Client: The target is limonene-1,2-epoxide hydrolase from Sphingomonadaceae.

Target sequence: MDNKAVVTAFIDAWNELDWTTIESLLAEDIAYQNMPWEPYHGREAVMESLKSLGVEESDWITHNQIGEGDLVINERTDRVRMNGVWKSVKLMGIFRLRDGLICEWREYFDPGELAHDIPPPEHAR

Starting nanobody, numbered sequentially along the chain: QVQLQESGGGLVQAGGSLRLSCAASGNGFSIHPAGWYRQAPGKEREFVAAIDHGGVALYADSVKGRFTISRDNAKNTVYLQMNSLKPEDTAVYYCASGFAAYWGQGTQVTVSS

Structure prediction before any mutation:
């Protein structure tokens, strides 16, 4: 499976909240970072961070994705329901892969977009 | 579940200072960034500042150099030190956690000219 397909599978797993698949695609030594803040290091700590968000529904939309060598970069709109409300952020994600596993995951977004809730997406449960 | 309670708002003259506090319950601020947003009358709520679990701060351009966000992990509390206040800073200030999934009830800051 090429590196772009691994990242696509990762995003698809997020949209199903398939934590087993999400974890299986992470390298043991992954660094996960929301820029400019400090990364979380290691698969266990990253999974703890992600699960603790309390995501109830996920609707991550990939607009563009490119890959070169061990890097995959995508432009997304991530819509998520947490604490009963929908949030939306536009972001750029950078993924570095090693042996078919994500070993580095960085996300760049504007926290000002979090100031407002959005209505539920049309296909939301 | 997280419950957030702001305090420290009030009336102050332009050029003055206030320190806001936000105490959290439950899982608190230990894992995710926590921050401050504000809403002025007739305007949409806007980002002010955020701080991550490691203490790295991010600020809106309008407050850089005047406001300082900090955290005290032992007290599960986040602070906003507001210096050189301007009438334009008048707003209800909200503490937020969990990528703004959790909000406090807000504290009023009024800066008179």
């Amino acid at each position: 499976m090429d590196n772009k397909a691994v990242v696509t599978a990762f995003i698809d797993a997020w949209n199903e909240l398939d934590w087993t698949t999400i974890e299986s695609l992470l390298a043991e030594d992954i660094a996960y970072q929301n820029m400019p803040w400090e990364p979380y290091h290691g698969r266990e700590a990253v999974m703890e961070s992600l699960k603790s968000l309390g995501v109830e529904e996920s609707d991550w939309i990939t607009h563009n994705q490119i890959g070169e060598g061990d890097l995959v970069i995508n432009e997304r709109t991530d819509r998520v329901r947490m604490n009963g409300v929908w949030k939306s952020v536009k972001l750029m994600g950078i993924f570095r892969l090693r042996d078919g596993l994500i070993c580095e995951w960085r996300e760049y977004f504007d926290p000002g977009e979090l100031a407002h809730d959005i209505p539920p997406p049309e296909h939301a449960r | 579940q997280v419950q957030l309670q702001e305090s420290g708002g009030g009336l102050v003259q332009a050029g003055g200072s206030l320190r806001l506090s936000c105490a959290a319950s439950g899982n608190g601020f230990s894992i995710h960034p926590a921050g401050w947003y504000r809403q002025a009358p007739g305007k949409e709520r806007e980002f002010v500042a955020a701080i991550d679990h490691g203490g790295v701060a991010l600020y809106a351009d309008s407050v850089k150099g005047r406001f300082t966000i900090s955290r005290d992990n032992a007290k599960n509390t986040v602070y906003l030190q507001m210096n050189s206040l301007k009438p334009e800073d008048t707003a209800v200030y909200y503490c937020a956690s969990g990528f703004a999934a959790y909000w406090g009830q807000g504290t009023q800051v009024t800066v008179s000219s």

Consultant: Every structure and binding outcome here is a computed prediction rather than a measurement.

Client: What happens with L to F at position 58, A to T at position 101 and Y to F at position 102?

Consultant: The predicted effect is negative, so the starting design remains the reference. In CDR2, F58 keeps leucine's contacts with the target's P36 and P111 but loses W37. In CDR3, T101 adds the target's V85 and K87, while F102 still meets N83. Hydrogen bonds from the binder's H53 and V56 also disappear, perhaps outweighing those gains.

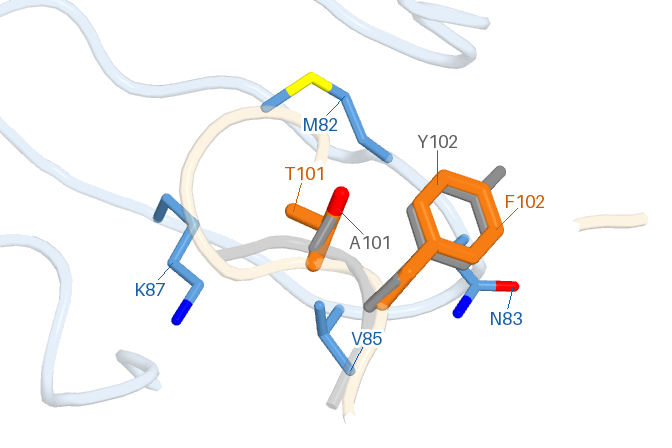
A to T at position 101 and Y to F at position 102 beside target M82, N83, V85 and K87, with old side chains gray, new ones orange and target residues blue. Each close-up shows one of several predicted models, with close polar atoms joined by dashes; a bond that most other predictions lack is treated as absent in the text.

Client: And I to R at position 51 with L to M at position 58?

Consultant: Predicted binding is about the same, and the reference stays. Neither residue at CDR2 position 51 steadily touches the target. Methionine, flexible and nonpolar, reproduces leucine's contacts with the target's P36, W37 and P111. The binder's H53 loses its hydrogen bond to target Y40, apparently at little cost.

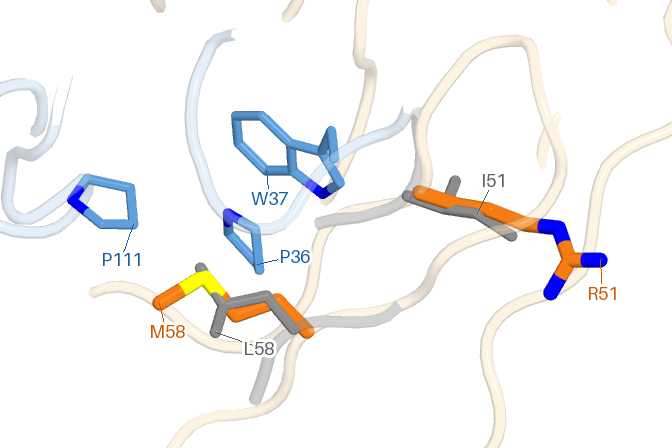
L to M at position 58 and I to R at position 51, with target P36, W37 and P111.

Client: What about H to R at position 32 alone?

Consultant: This variant is predicted to bind more weakly and is dropped. In CDR1, H32 lies against the target's helical S49 and L53, and hydrogen-bonds to S52 and the S49 backbone. Arginine reaches only S52, bonding to its backbone. The long, charged side chain probably fits this surface less well.

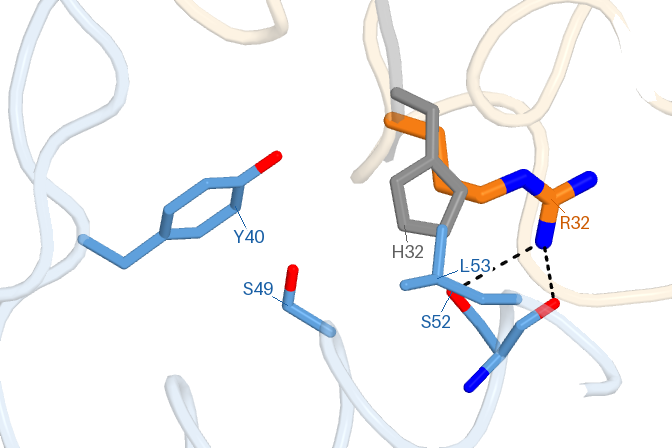
H to R at position 32, near target Y40, S49, S52 and L53.

Client: Suppose we combine H to D at position 32, D to E at position 52 and L to R at position 58.

Consultant: The predicted effect is strongly negative, so none is kept. D32 trades the helix contacts for a hydrogen bond to target Y40, while the binder's I31 and H53 lose theirs to that tyrosine. E52 loses aspartate's bond to the target's E38 backbone and sits close to E38's negative charge, which may repel it. R58 gains a bond to the target's F109 backbone but gives up P36. The blame cannot be divided among the three.

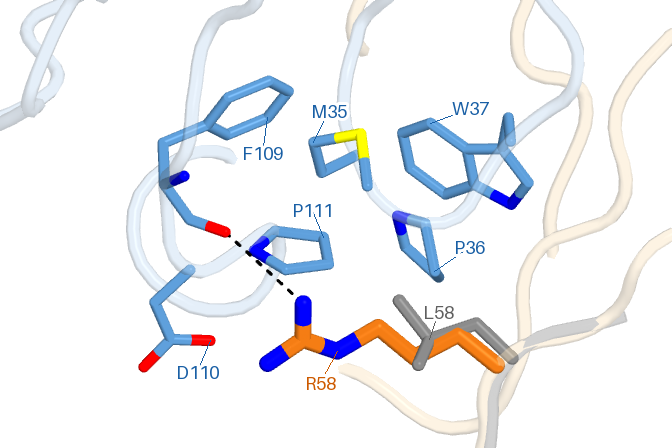
L to R at position 58, with target P36, W37, F109 and P111.

Client: How about D to E at position 52, H to Y at position 53 and Y to W at position 102?

Consultant: Weaker binding is predicted, and the reference holds. E52 still touches target W37 but again lacks the bond to the E38 backbone, suggesting that aspartate's shorter reach suits it. Y53 makes no lasting contact, whereas histidine touches and hydrogen-bonds to target Y40. W102 simply keeps the contact with target N83.

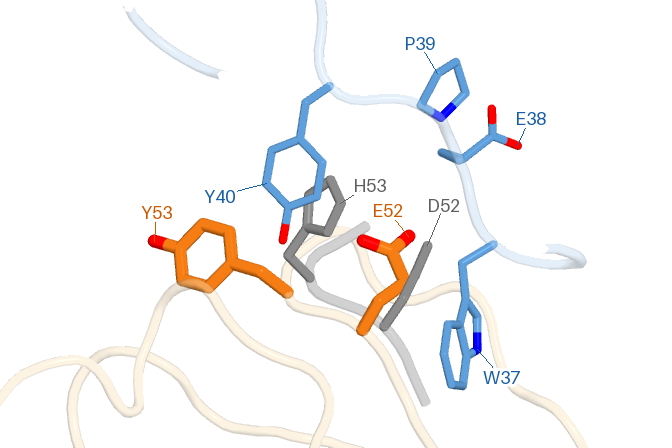
D to E at position 52 and H to Y at position 53, beside target W37, E38 and Y40.

Client: What comes of H to V at position 32, P to T at position 33 and H to F at position 53?

Consultant: The variant is predicted to bind much more weakly and is set aside. V32 only grazes the target's S52, F53 finds no steady partner, and the binder's I31 loses its backbone bond to target Y40. T33 retains proline's contact with target W37. A new contact between framework W103 and target A115 evidently does not compensate.

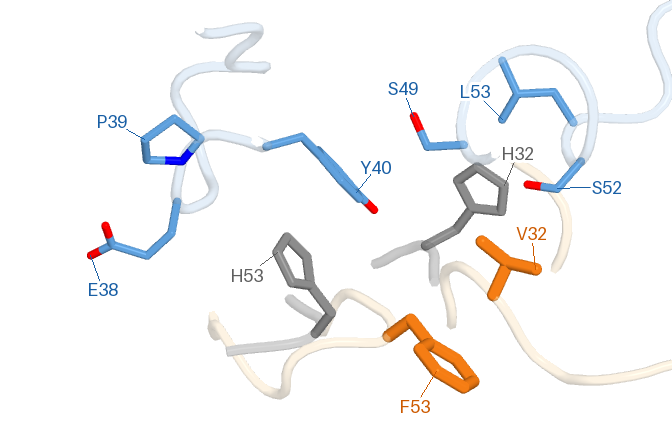
H to V at position 32 and H to F at position 53, near target Y40, S49, S52 and L53.

Client: And D to W at position 52 with F to Q at position 99?

Consultant: Here the predicted effect is very negative, leaving the reference unchanged. F99 in CDR3 nestles among the target's N34, L53, F109 and L114, a mostly hydrophobic patch that polar glutamine only brushes. W52 keeps target W37 but loses the E38 backbone bond, and hydrogen bonds from the binder's H53 and V56 vanish too. Either swap could be costly.

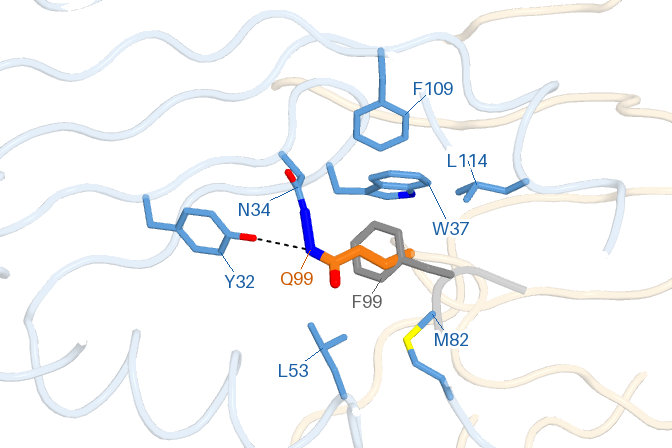
F to Q at position 99, among target N34, L53, F109 and L114.

Client: What about I to L at position 51, F to M at position 99 and Y to G at position 102?

Consultant: Far weaker binding is predicted, and these swaps are discarded. The variant cannot be placed reliably on the target, so its contacts are unknown. I51 has no steady contact to lose, which makes removal of the rings at 99 and 102, the latter touching target N83, the likelier cause.

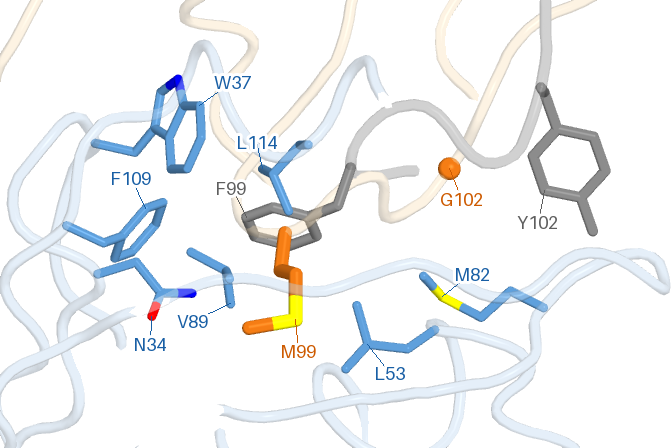
F to M at position 99 and Y to G at position 102, with target L53, M82, F109 and L114.

Client: What does H to R at position 53 do alone?

Consultant: Its predicted effect is positive, making this variant the reference. Arginine stays against target Y40 and trades histidine's bond to it for bonds to the backbone of E38 and P39. Its reach and multiple hydrogen-bond donors plausibly suit this acidic loop. The binder's I31 also gains contact with Y40, although a few interactions go, including framework E44's bond to target H116.

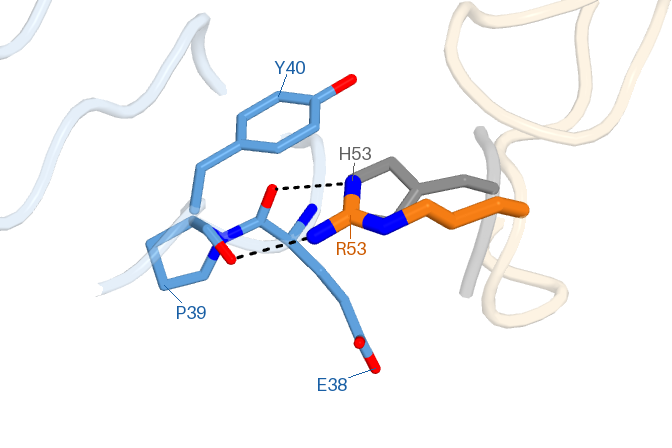
H to R at position 53, beside target E38, P39 and Y40.

Client: And F to W at position 99?

Consultant: The predicted effect is neutral, so the reference keeps phenylalanine. In this reference F99 touches the target's L53, F109 and L114. Tryptophan retains those and adds N34, so the patch appears to accept a larger ring without rewarding it.

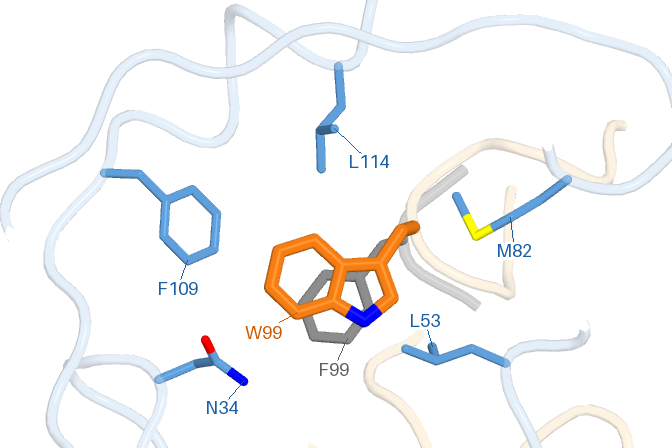
F to W at position 99, with target N34, L53, F109 and L114.

Client: What if F to W at position 99 comes with A to G at position 100?

Consultant: That pair is predicted to bind more tightly and becomes the reference. W99 now reaches target W37 as well. G100 gives up alanine's contact with target L114 but keeps the backbone bond to K87, and framework R45 gains target A115. Since tryptophan alone is neutral, glycine makes the difference in this setting, perhaps by giving the large ring room to settle.

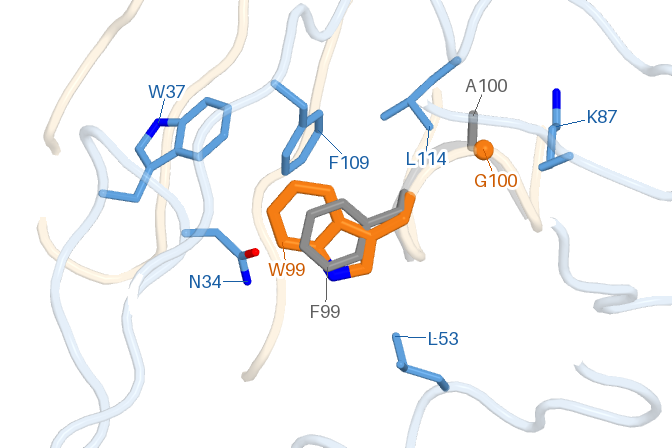
F to W at position 99 and A to G at position 100, among target W37, K87, F109 and L114.

Client: How does R to F at position 53 with V to M at position 56 fare?

Consultant: The predicted effect is sharply negative, and neither is adopted. Phenylalanine's side chain cannot make arginine's hydrogen bonds to the target's E38, P39 and Y40, and it has no stable contact. M56 touches target W37 just as valine does. That points toward position 53, though the swaps are not tested separately.

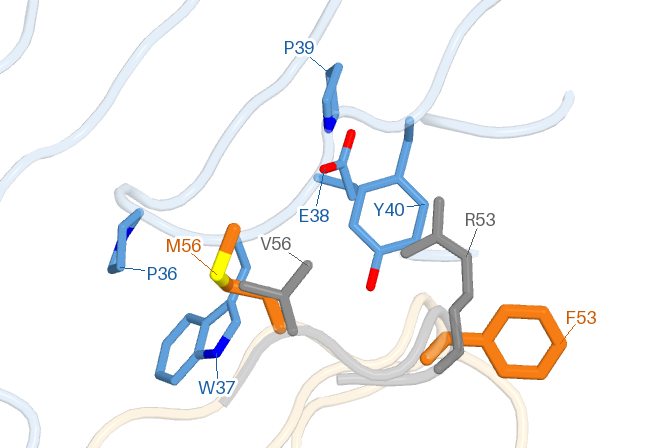
R to F at position 53 and V to M at position 56, beside target W37, E38, P39 and Y40.

Client: And H to G at position 32, R to K at position 53 and G to S at position 54?

Consultant: Tighter binding is predicted, so all three enter the reference. The contacts do not readily explain it. G32 and K53 make no steady contact, giving up every hydrogen bond their predecessors make to the target. The binder's I31 shifts from target Y40 and S49 onto L53, while S54 and V56 settle against target E38. Glycine may let CDR1 reseat, but no single swap can be credited.

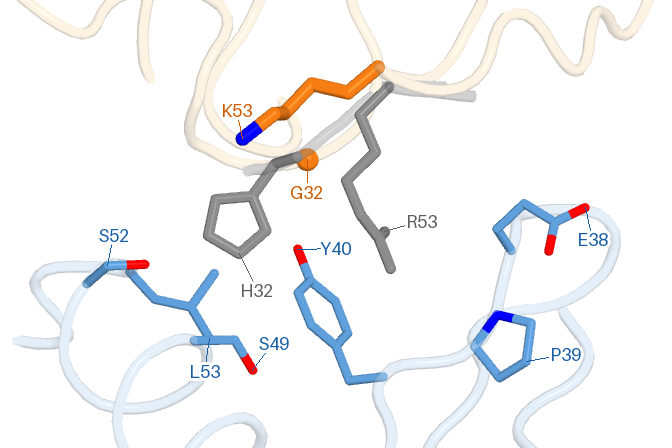
H to G at position 32 and R to K at position 53, near target E38, Y40, S49 and S52.

Client: What about P to I at position 33?

Consultant: This variant is predicted to bind far more weakly, so proline stays. Both residues touch target W37, and the binder's W99 even gains target L53, so lost contacts are not the explanation. Proline's compact, rigid ring may hold CDR1 in a useful shape.

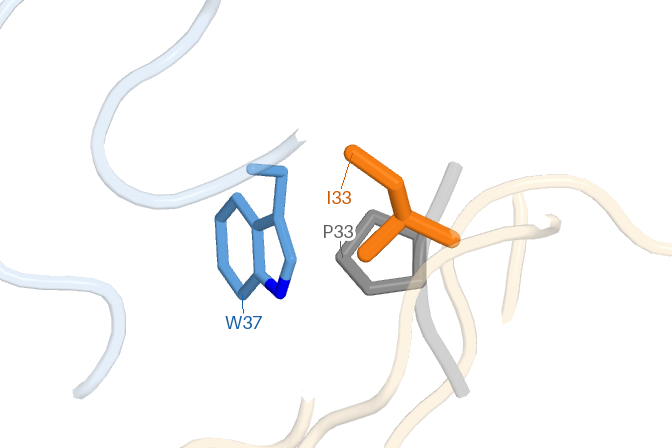
P to I at position 33, against target W37.

Client: And G to R at position 100 with Y to V at position 102?

Consultant: A large negative effect is predicted, and the reference stands. No dependable binding arrangement emerges. Arginine might crowd the spot where G100 bonds to target K87, and bring like charges together, while valine removes the ring beside target N83. Both explanations are tentative.

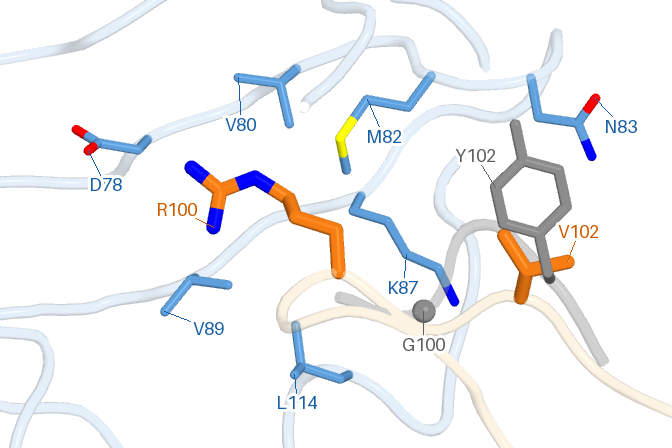
G to R at position 100 and Y to V at position 102, laid onto the reference's pose near target N83, K87 and L114.

Client: What does A to T at position 101 do alone?

Consultant: Predicted binding hardly changes, and alanine stays. Threonine keeps the contact with target M82 and the backbone bond to N83, and adds V85. There seems to be room for a slightly larger residue, with no clear benefit.

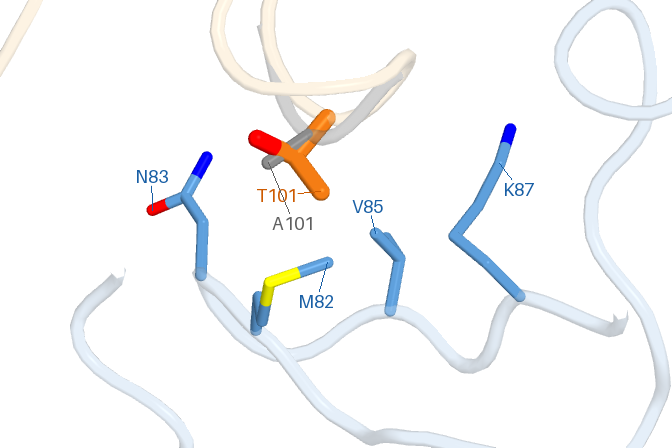
A to T at position 101, with target M82, N83 and V85.

Client: And K to R at position 53?

Consultant: The predicted effect is neutral, so lysine remains. Arginine restores hydrogen bonds to target Y40 and the P39 backbone. The binder's S54 gains a bond to target E38, while V56 loses contact with it. These bonds appear dispensable here, which suggests that lysine is not what drives the earlier triple swap's gain.

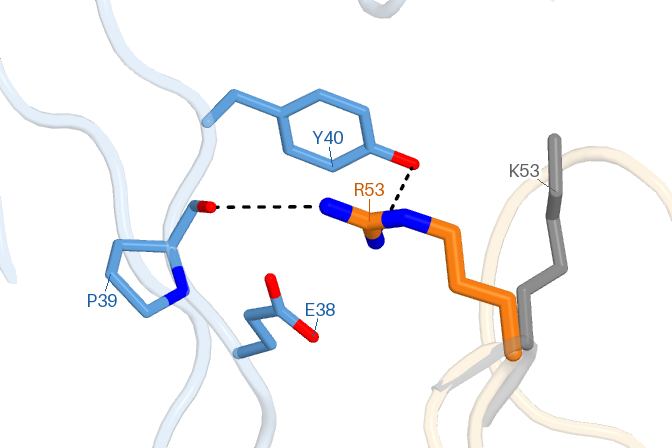
K to R at position 53, beside target E38, P39 and Y40.

Client: Which design comes out best overall?

Consultant: The current reference, carrying G32, K53, S54, W99 and G100. It is predicted to bind much more tightly than the start, with a confidently modelled interface.

Final sequence: QVQLQESGGGLVQAGGSLRLSCAASGNGFSIGPAGWYRQAPGKEREFVAAIDKSGVALYADSVKGRFTISRDNAKNTVYLQMNSLKPEDTAVYYCASGWGAYWGQGTQVTVSS

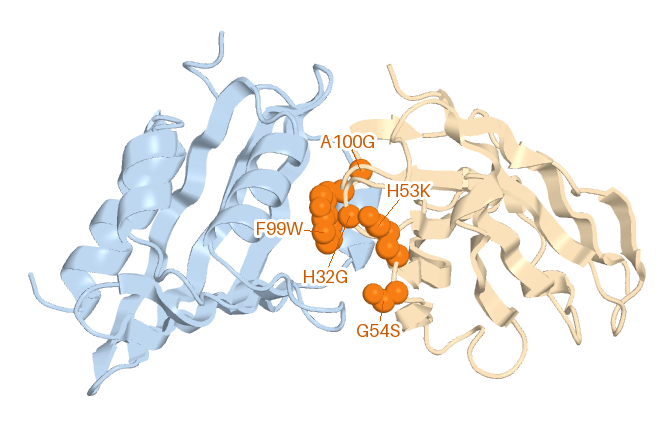
The final complex, with the target pale blue, the binder pale orange and side chains that differ from the start as orange spheres.

Client: So what does this target want from a binder?

Consultant: The predictions favor nonpolar cover for the target's W37, supplied by the binder's P33, A50, V56, L58 and W99. They favor an aromatic at 99 against target F109 and L114, with tryptophan best paired with glycine at 100. In CDR2, they favor D52 bonding to the target's E38 backbone and arginine or lysine at 53, with G32 and S54 supported only in combination.

The binder's backbone at 100 and 101 bonds to target K87 and N83, and Y102 lies against N83. Framework Y37, E44, R45, F47 and W103 cover the target's stretch from P111 to H116, though their roles go untested.

The predictions disfavor arginine at 32 and isoleucine at 33. Less certainly, because these swaps come in groups, they disfavor larger residues at 52, phenylalanine or tyrosine at 53, arginine at 100, and losing the ring at 99 or 102.